Interviewer: The target is a PIG-L family deacetylase: MIRLGAGSPERIVAVGAHCDDIAIGAGGTLLTVCLARPGVRVDALVLSGGGGEREREERAALAAFCPGADLRLTVLKLPDGRMPAHWEEAKAAVEELRERTEPELVLSPRTDDAHQDHRGLAKLMTTAFRDHLVLRYEIVKWDGDLGRPTAYQPLSEDVAEEKVRLLQEHYPSQRHRPWYDREAFLGLARIRGIECHARYAEAFDVAKLTLNLGG

The starting minibinder is: GMDLEKLERDIKEGMKIVHKTLLMVIVKKNDDIQVVLFKSGRITYYLKNEKERKKLEKLIKKLKREYA

Backbone model:
């Protein structure tokens, strides 16, 4: 099977509706990229959780998921579960992010995620980053909304283990949730690994992909 | 496996730990060479300048010999 590479990206944009979304959905991918080279620029935007414990958790977590990176995290104070009522503020933040970045890779929620905040952010990202490689991550949760992915990032066993360790270490506020555990995170990664002939993987939707098969 | 605690105690001779967790240590040799050592025993690397490849290979052999 041919594995298509984007090379080693130097500039990444990652967005989440809530603190922990990016780490759960794409933390293994961020680890993989940042361990492959120092100095990756990561611009992260999270719409809710600013100003308190959730923001403190997010800053520590993403710093650990992006070792050696130039991480620039913005955490907004939009009310959790109410993104549609704050569309203009979210849109302005996403447009500002586009204006100050030149990403080679964009990490976004799925457009068909069951959570309205995730879908709303994904719609804004689709419009703002029209000509970019956008990988849309999935989040295991109560809703049972895992889709049929179209792209896979294999994770080494070391990266998969580190991802789970970091999730458990950095989000104590989330440990009470029934799906927030080692078996759920590794179980999903194991299933996605099978689908792409690796032991573990993170999986994504990709709406548009430009190929360079002849160099 | 890799004895990361011994590595951390022993680190010197122009190498610098630039990141560490319970499961891995990242060591910078110079601007062209960085090595990730996992507790599992796996070693990965970043090599900016291919002219430094022999130096990188020598470093990896040494780290495996002393800490694996």
């Amino acid at each position: 099977m041919i594995r298509l590479g984007a090379g080693s990206p130097e500039r990444i944009v990652a967005v989440g509706a809530h603190c922990d979304d990016i780490a759960i959905g794409a933390g293994g991918t961020l680890l993989t990229v940042c361990l492959a080279r120092p100095g990756v620029r990561v611009d992260a935007l999270v719409l809710s959780g600013g100003g308190g414990e959730r923001e403190r958790e997010e800053r520590a977590a993403l710093a650990a998921f992006c070792p050696g990176a130039d991480l620039r995290l913005t955490v907004l104070k939009l009310p959790d579960g109410r993104m549609p009522a704050h569309w203009e503020e979210a849109k302005a933040a996403v447009e500002e992010l586009r204006e100050r970045t030149e990403p080679e890779l964009v990490l976004s929620p799925r457009t068909d995620d069951a959570h309205q905040d995730h879908r709303g952010l994904a719609k804004l990202m689709t419009t703002a980053f029209r000509d970019h490689l956008v990988l849309r991550y999935e989040i295991v949760k109560w809703d049972g909304d895992l889709g049929r992915p179209t792209a896979y990032q294999p994770l080494s066993e070391d990266v998969a283990e580190e991802k789970v360790r970091l999730l458990q270490e950095h989000y104590p506020s989330q440990r009470h949730r029934p799906w927030y555990d080692r078996e759920a995170f590794l179980g999903l990664a194991r299933i996605r690994g099978i689908e792409c002939h690796a032991r573990y993987a993170e999986a994504f939707d990709v709406a548009k992909l430009t190929l360079n098969l002849g160099g | 496996g890799m004895d990361l605690e011994k590595l951390e105690r022993d680190i010197k001779e122009g190498m610098k730990i630039v990141h560490k967790t319970l499961l891995m240590v990242i060591v910078k040799k110079n601007d062209d060479i960085q090595v990730v050592l996992f507790k599992s025993g796996r070693i990965t690397y970043y090599l900016k300048n291919e002219k430094e490849r022999k130096k990188l290979e020598k470093l990896i052999k040494k780290l495996k010999r002393e800490y694996a």

Designer: Every structure and binding effect here is a model prediction, so experiments might show something different.

Interviewer: Does the binder mutation set L22->F/M24->Q/F38->L weaken or strengthen the grip?

Designer: It greatly weakens the predicted grip, leaving no reliable pose. Originally, L22 rests on target R165, M24 on target L35 and E162, and F38 on target L35 and D158. Polar glutamine and smaller leucine may cover that L35 poorly, but the three effects can't be separated.

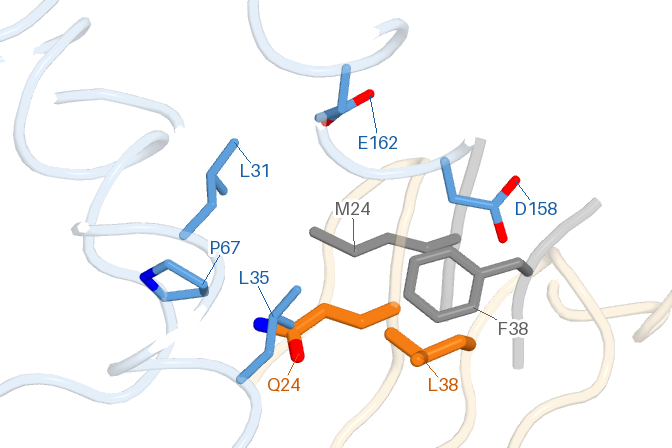
M24->Q/F38->L near target L35, D158 and E162, with old side chains gray, new ones orange and target residues blue. Only one of the repeated predictions is pictured each time, with dashes for its possible hydrogen bonds; some don't hold up in repeat predictions, and the text doesn't count them.

Interviewer: Is K28->R better, worse or the same for binding?

Designer: About the same in the prediction, so the starting design remains the current lead. On the binder's second strand, lysine makes no steady contact and arginine only grazes target P38. Elsewhere, binder R42 stops packing against target D158.

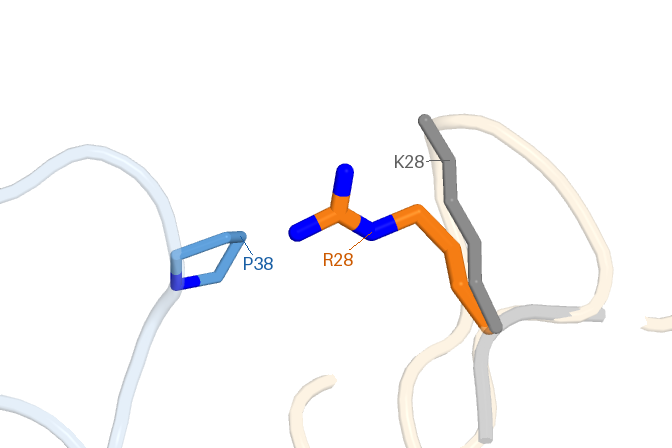
K28->R beside target P38.

Interviewer: Does L22->D/L23->I/Y45->L help or harm?

Designer: It badly harms modelled binding, and the pose becomes uncertain. The binder's loop leucines lie against a charged helix, L22 on target R165 and L23 on target E161, E162 and R165. Aspartate might be repelled by those glutamates. Binder Y45 only brushes target A36 to begin with.

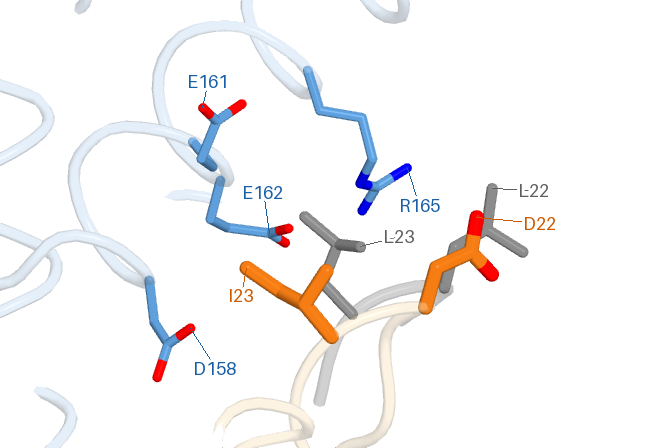
L22->D/L23->I near target E161, E162 and R165.

Interviewer: Does L22->M/L23->I/V36->A give stronger binding?

Designer: No, predicted binding is far weaker, with no dependable placement. The loop stays hydrophobic but changes shape, while alanine shortens a third-strand side chain that meets target L35. Greasiness alone seems insufficient.

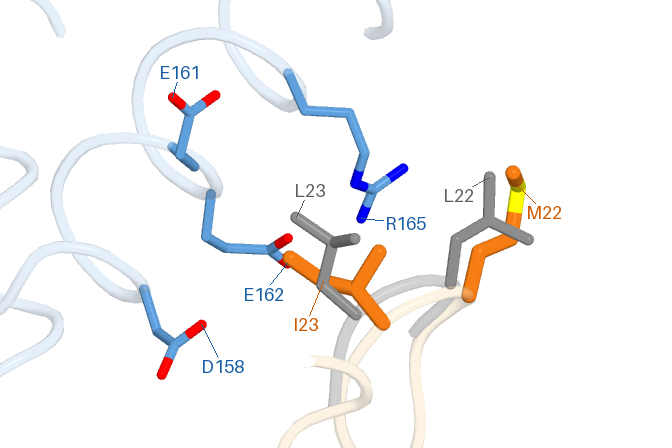
L22->M/L23->I facing target E161, E162 and R165.

Interviewer: Does F38->W loosen or tighten the grip?

Designer: It tightens the computed grip and becomes the current lead. On the third strand, phenylalanine covers target L35 and D158. Tryptophan keeps both and reaches target V159 and E162, although binder M24 loses E162. The larger ring probably fills the space between these helices more completely.

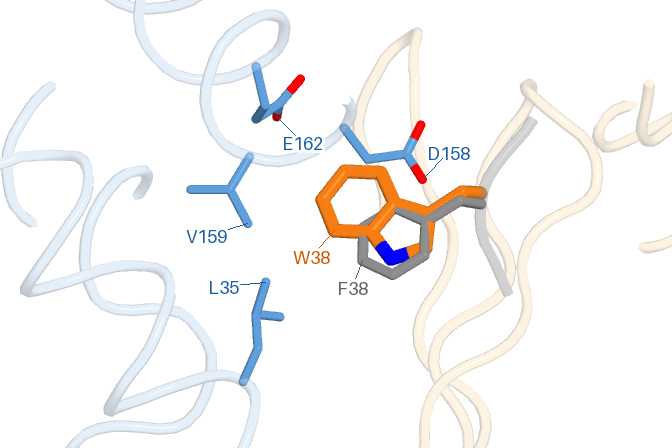
F38->W among target L35, D158, V159 and E162.

Interviewer: How does T21->S/R42->N compare with the current lead?

Designer: It is predicted to bind better, and both mutations carry forward. On the first strand, serine keeps threonine's hydrogen bond to target E162 without the packing. On the fourth, asparagine trades arginine's salt bridge and packing with target D158, and its hydrogen bond to target S156, for a hydrogen bond to D158. These contacts don't readily explain the gain.

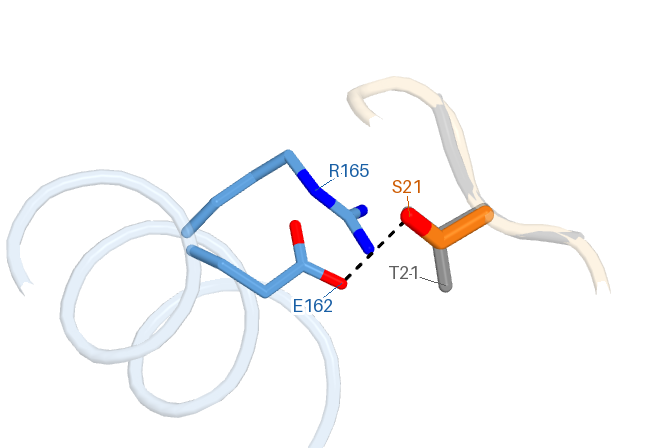
T21->S beside target E162 and R165.

Interviewer: Is H19->W/M24->H/W38->F/S40->K a help or a harm?

Designer: A large harm to predicted binding, with no trustworthy pose. In the current lead, H19 touches target P67, M24 spans target L35 and P67, and S40 hydrogen-bonds to target D158. All are replaced, and undoing the favorable tryptophan probably adds to the loss.

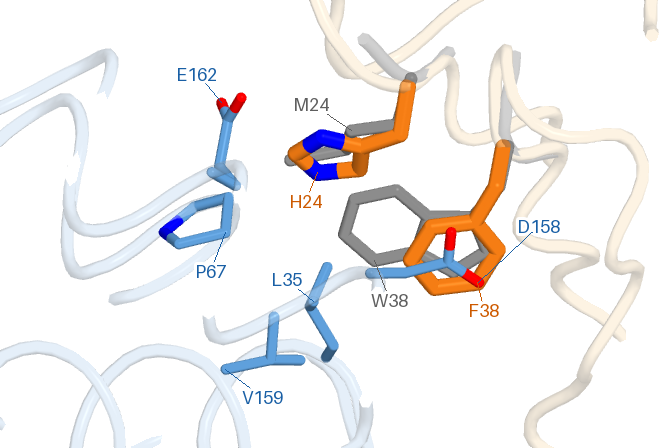
W38->F/M24->H laid onto the earlier design's pose, near target L35, P67, V159 and E162.

Interviewer: Does L23->W/M24->I/Q34->T strengthen binding?

Designer: No, computed binding falls sharply and the binder finds no convincing position. Tryptophan may crowd the helix where L23 sits, branched isoleucine may not match methionine's reach, and threonine shortens Q34, which leans on target P38.

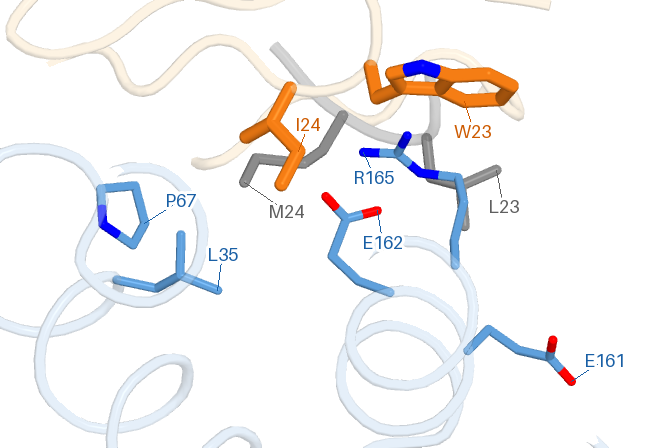
L23->W/M24->I near target L35, P67, E162 and R165.

Interviewer: Is the grip weaker or stronger with L22->Y/M24->K/W38->A?

Designer: Much weaker in the model, with no settled pose. Tyrosine enlarges the residue against target R165, lysine brings charge to nonpolar target L35 and P67, and alanine removes the tryptophan ring. Together they plausibly dismantle the hydrophobic center.

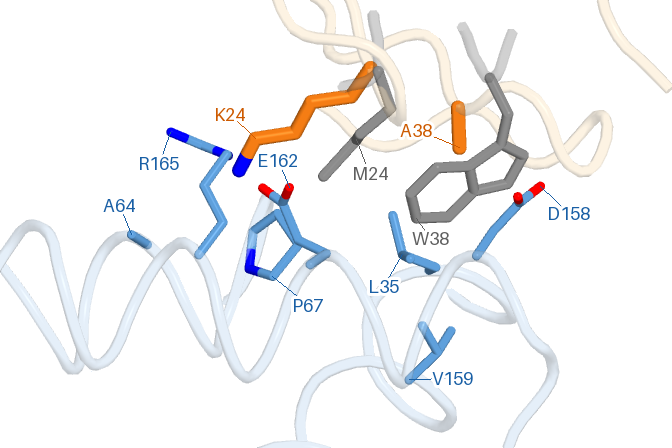
M24->K/W38->A near target L35, P67, D158 and V159.

Interviewer: Is L22->F/I26->K/V36->A/Y46->A better, worse or unchanged?

Designer: Far worse for predicted binding, and its placement is unreliable. Besides altering the loop, it puts charge where I26 meets target L35 and P67. The alanines trim V36, which touches target L35, and Y46, which lies across target A36, R37 and P38. Lost nonpolar coverage is a likely cause.

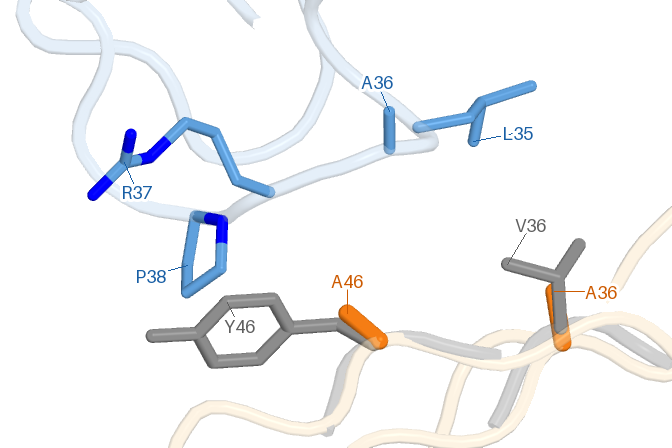
Y46->A/V36->A laid onto the earlier design's pose, beside target L35, A36, R37 and P38.

Interviewer: Does H19->F/L23->D/M24->I/I26->R help or hurt?

Designer: It hurts modelled binding severely, leaving the pose unresolved. Binder H19, M24 and I26 all touch target P67 in the current lead, and all change at once. Aspartate also brings negative charge near target E161 and E162, which may repel it.

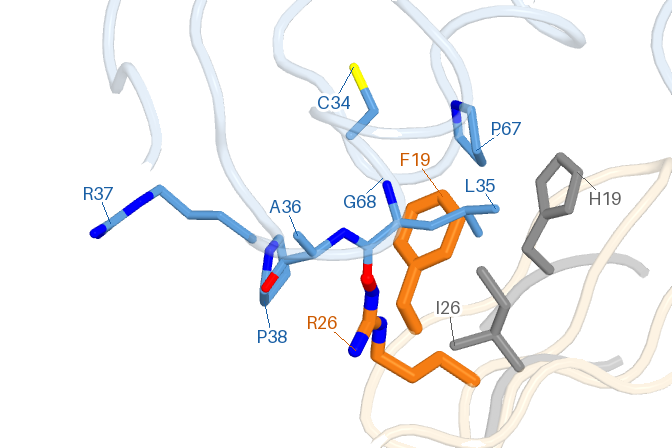
I26->R/H19->F near target L35, P38 and P67.

Interviewer: Does L22->A/L23->I/Q34->D bring stronger binding?

Designer: No, expected binding is much weaker, again without a credible pose. Alanine offers target R165 less surface, isoleucine reshapes the loop, and aspartate puts a short, charged group where glutamine meets target P38. Any of these could matter.

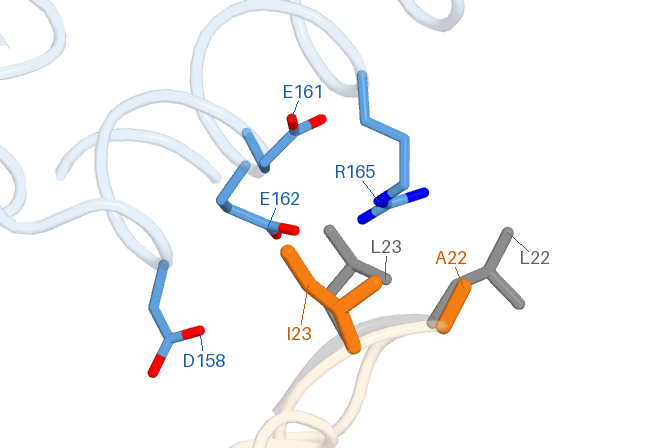
L22->A/L23->I beside target E161, E162 and R165.

Interviewer: Does V25->L/I26->V/K28->R weaken or strengthen the hold?

Designer: It strengthens the predicted hold, making a new current lead. Position 25 has no steady contact either way. V26 gives up target P67 and only skims target L35, while R28 now rests on target P38 and binder M24 regains target E162. Since K28->R alone was neutral earlier, the second strand may fit better through the combination.

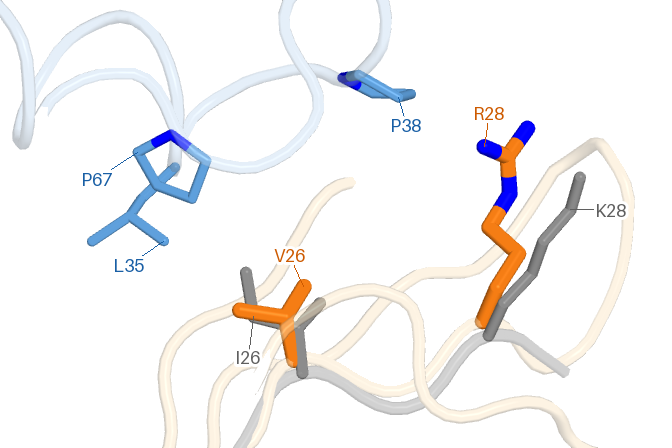
I26->V/K28->R near target L35, P38 and P67.

Interviewer: Where does L23->N/K29->A/V35->L/L37->A stand against the current lead?

Designer: It is better in the prediction and takes over. N23 exchanges leucine's packing on target E161, E162 and R165 for a hydrogen bond to E162, a natural partner for an amide. Binder Q34 also picks up target P38. The other three positions make no steady contact before or after but could affect the fold, so asparagine can't take sole credit.

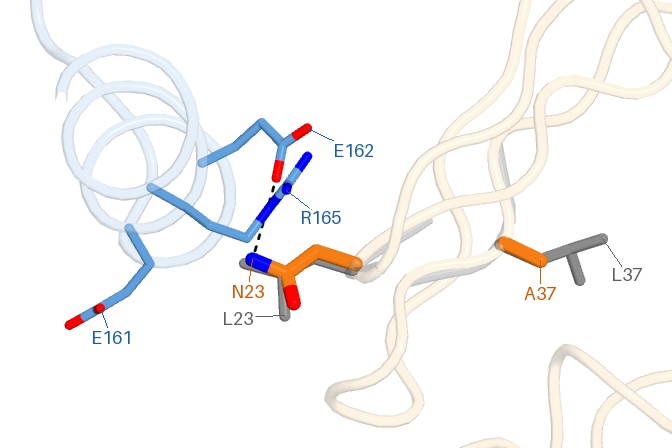
L23->N/L37->A, with target E161, E162 and R165.

Interviewer: Does N23->S/W38->Y help or harm?

Designer: It greatly harms computed binding, so the current lead stays. Serine preserves the hydrogen bond to target E162, but tyrosine keeps only target D158, losing L35, V159 and E162. Binder M24 also loses target P67. The smaller ring is the likelier culprit, though it isn't tested alone.

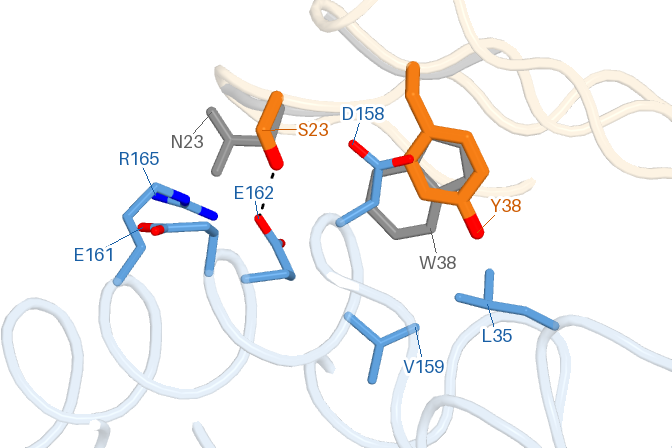
W38->Y/N23->S near target L35, D158, V159 and E162.

Interviewer: Which design is best overall?

Designer: The one combining F38->W, T21->S/R42->N, V25->L/I26->V/K28->R and L23->N/K29->A/V35->L/L37->A. It has a confident modelled interface and is predicted to bind far better than the start.

Its sequence is: GMDLEKLERDIKEGMKIVHKSLNMLVVRANDDIQLVAWKSGNITYYLKNEKERKKLEKLIKKLKREYA

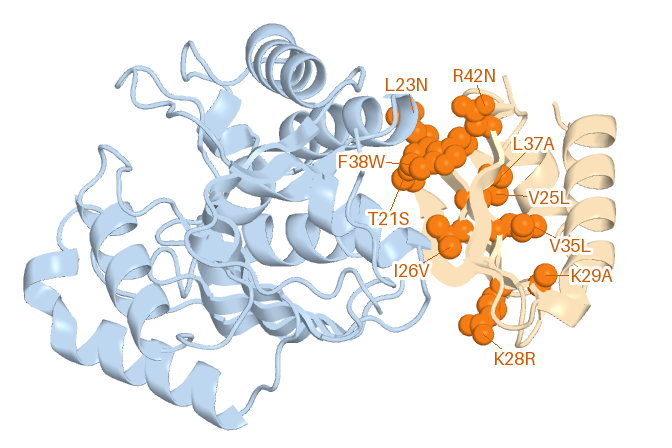
The final complex, with the target pale blue, the binder pale orange and side chains that differ from the start as orange spheres.

Interviewer: What does this target want from a binder?

Designer: The predictions favor nonpolar coverage of target L35 by binder M24, V36 and especially W38, the only gain traced to a single mutation. Along the charged helix, they favor small, neutral hydrogen-bonding side chains: binder S21 and N23 for target E162, and S40 and N42 for target D158. Binder S21 also bonds to target R165, where L22 packs. At the other edge, binder H19 and M24 cover target P67, while R28, Q34 and Y46 lay long or aromatic side chains against target P38.

They argue against shrinking binder positions 36 or 38, putting charge at 24 or 26, placing acids at 22 or 23, or replacing L22 or M24. Apart from the preference for W38 over phenylalanine, those cautions come from combined mutations, so each individual cost remains uncertain.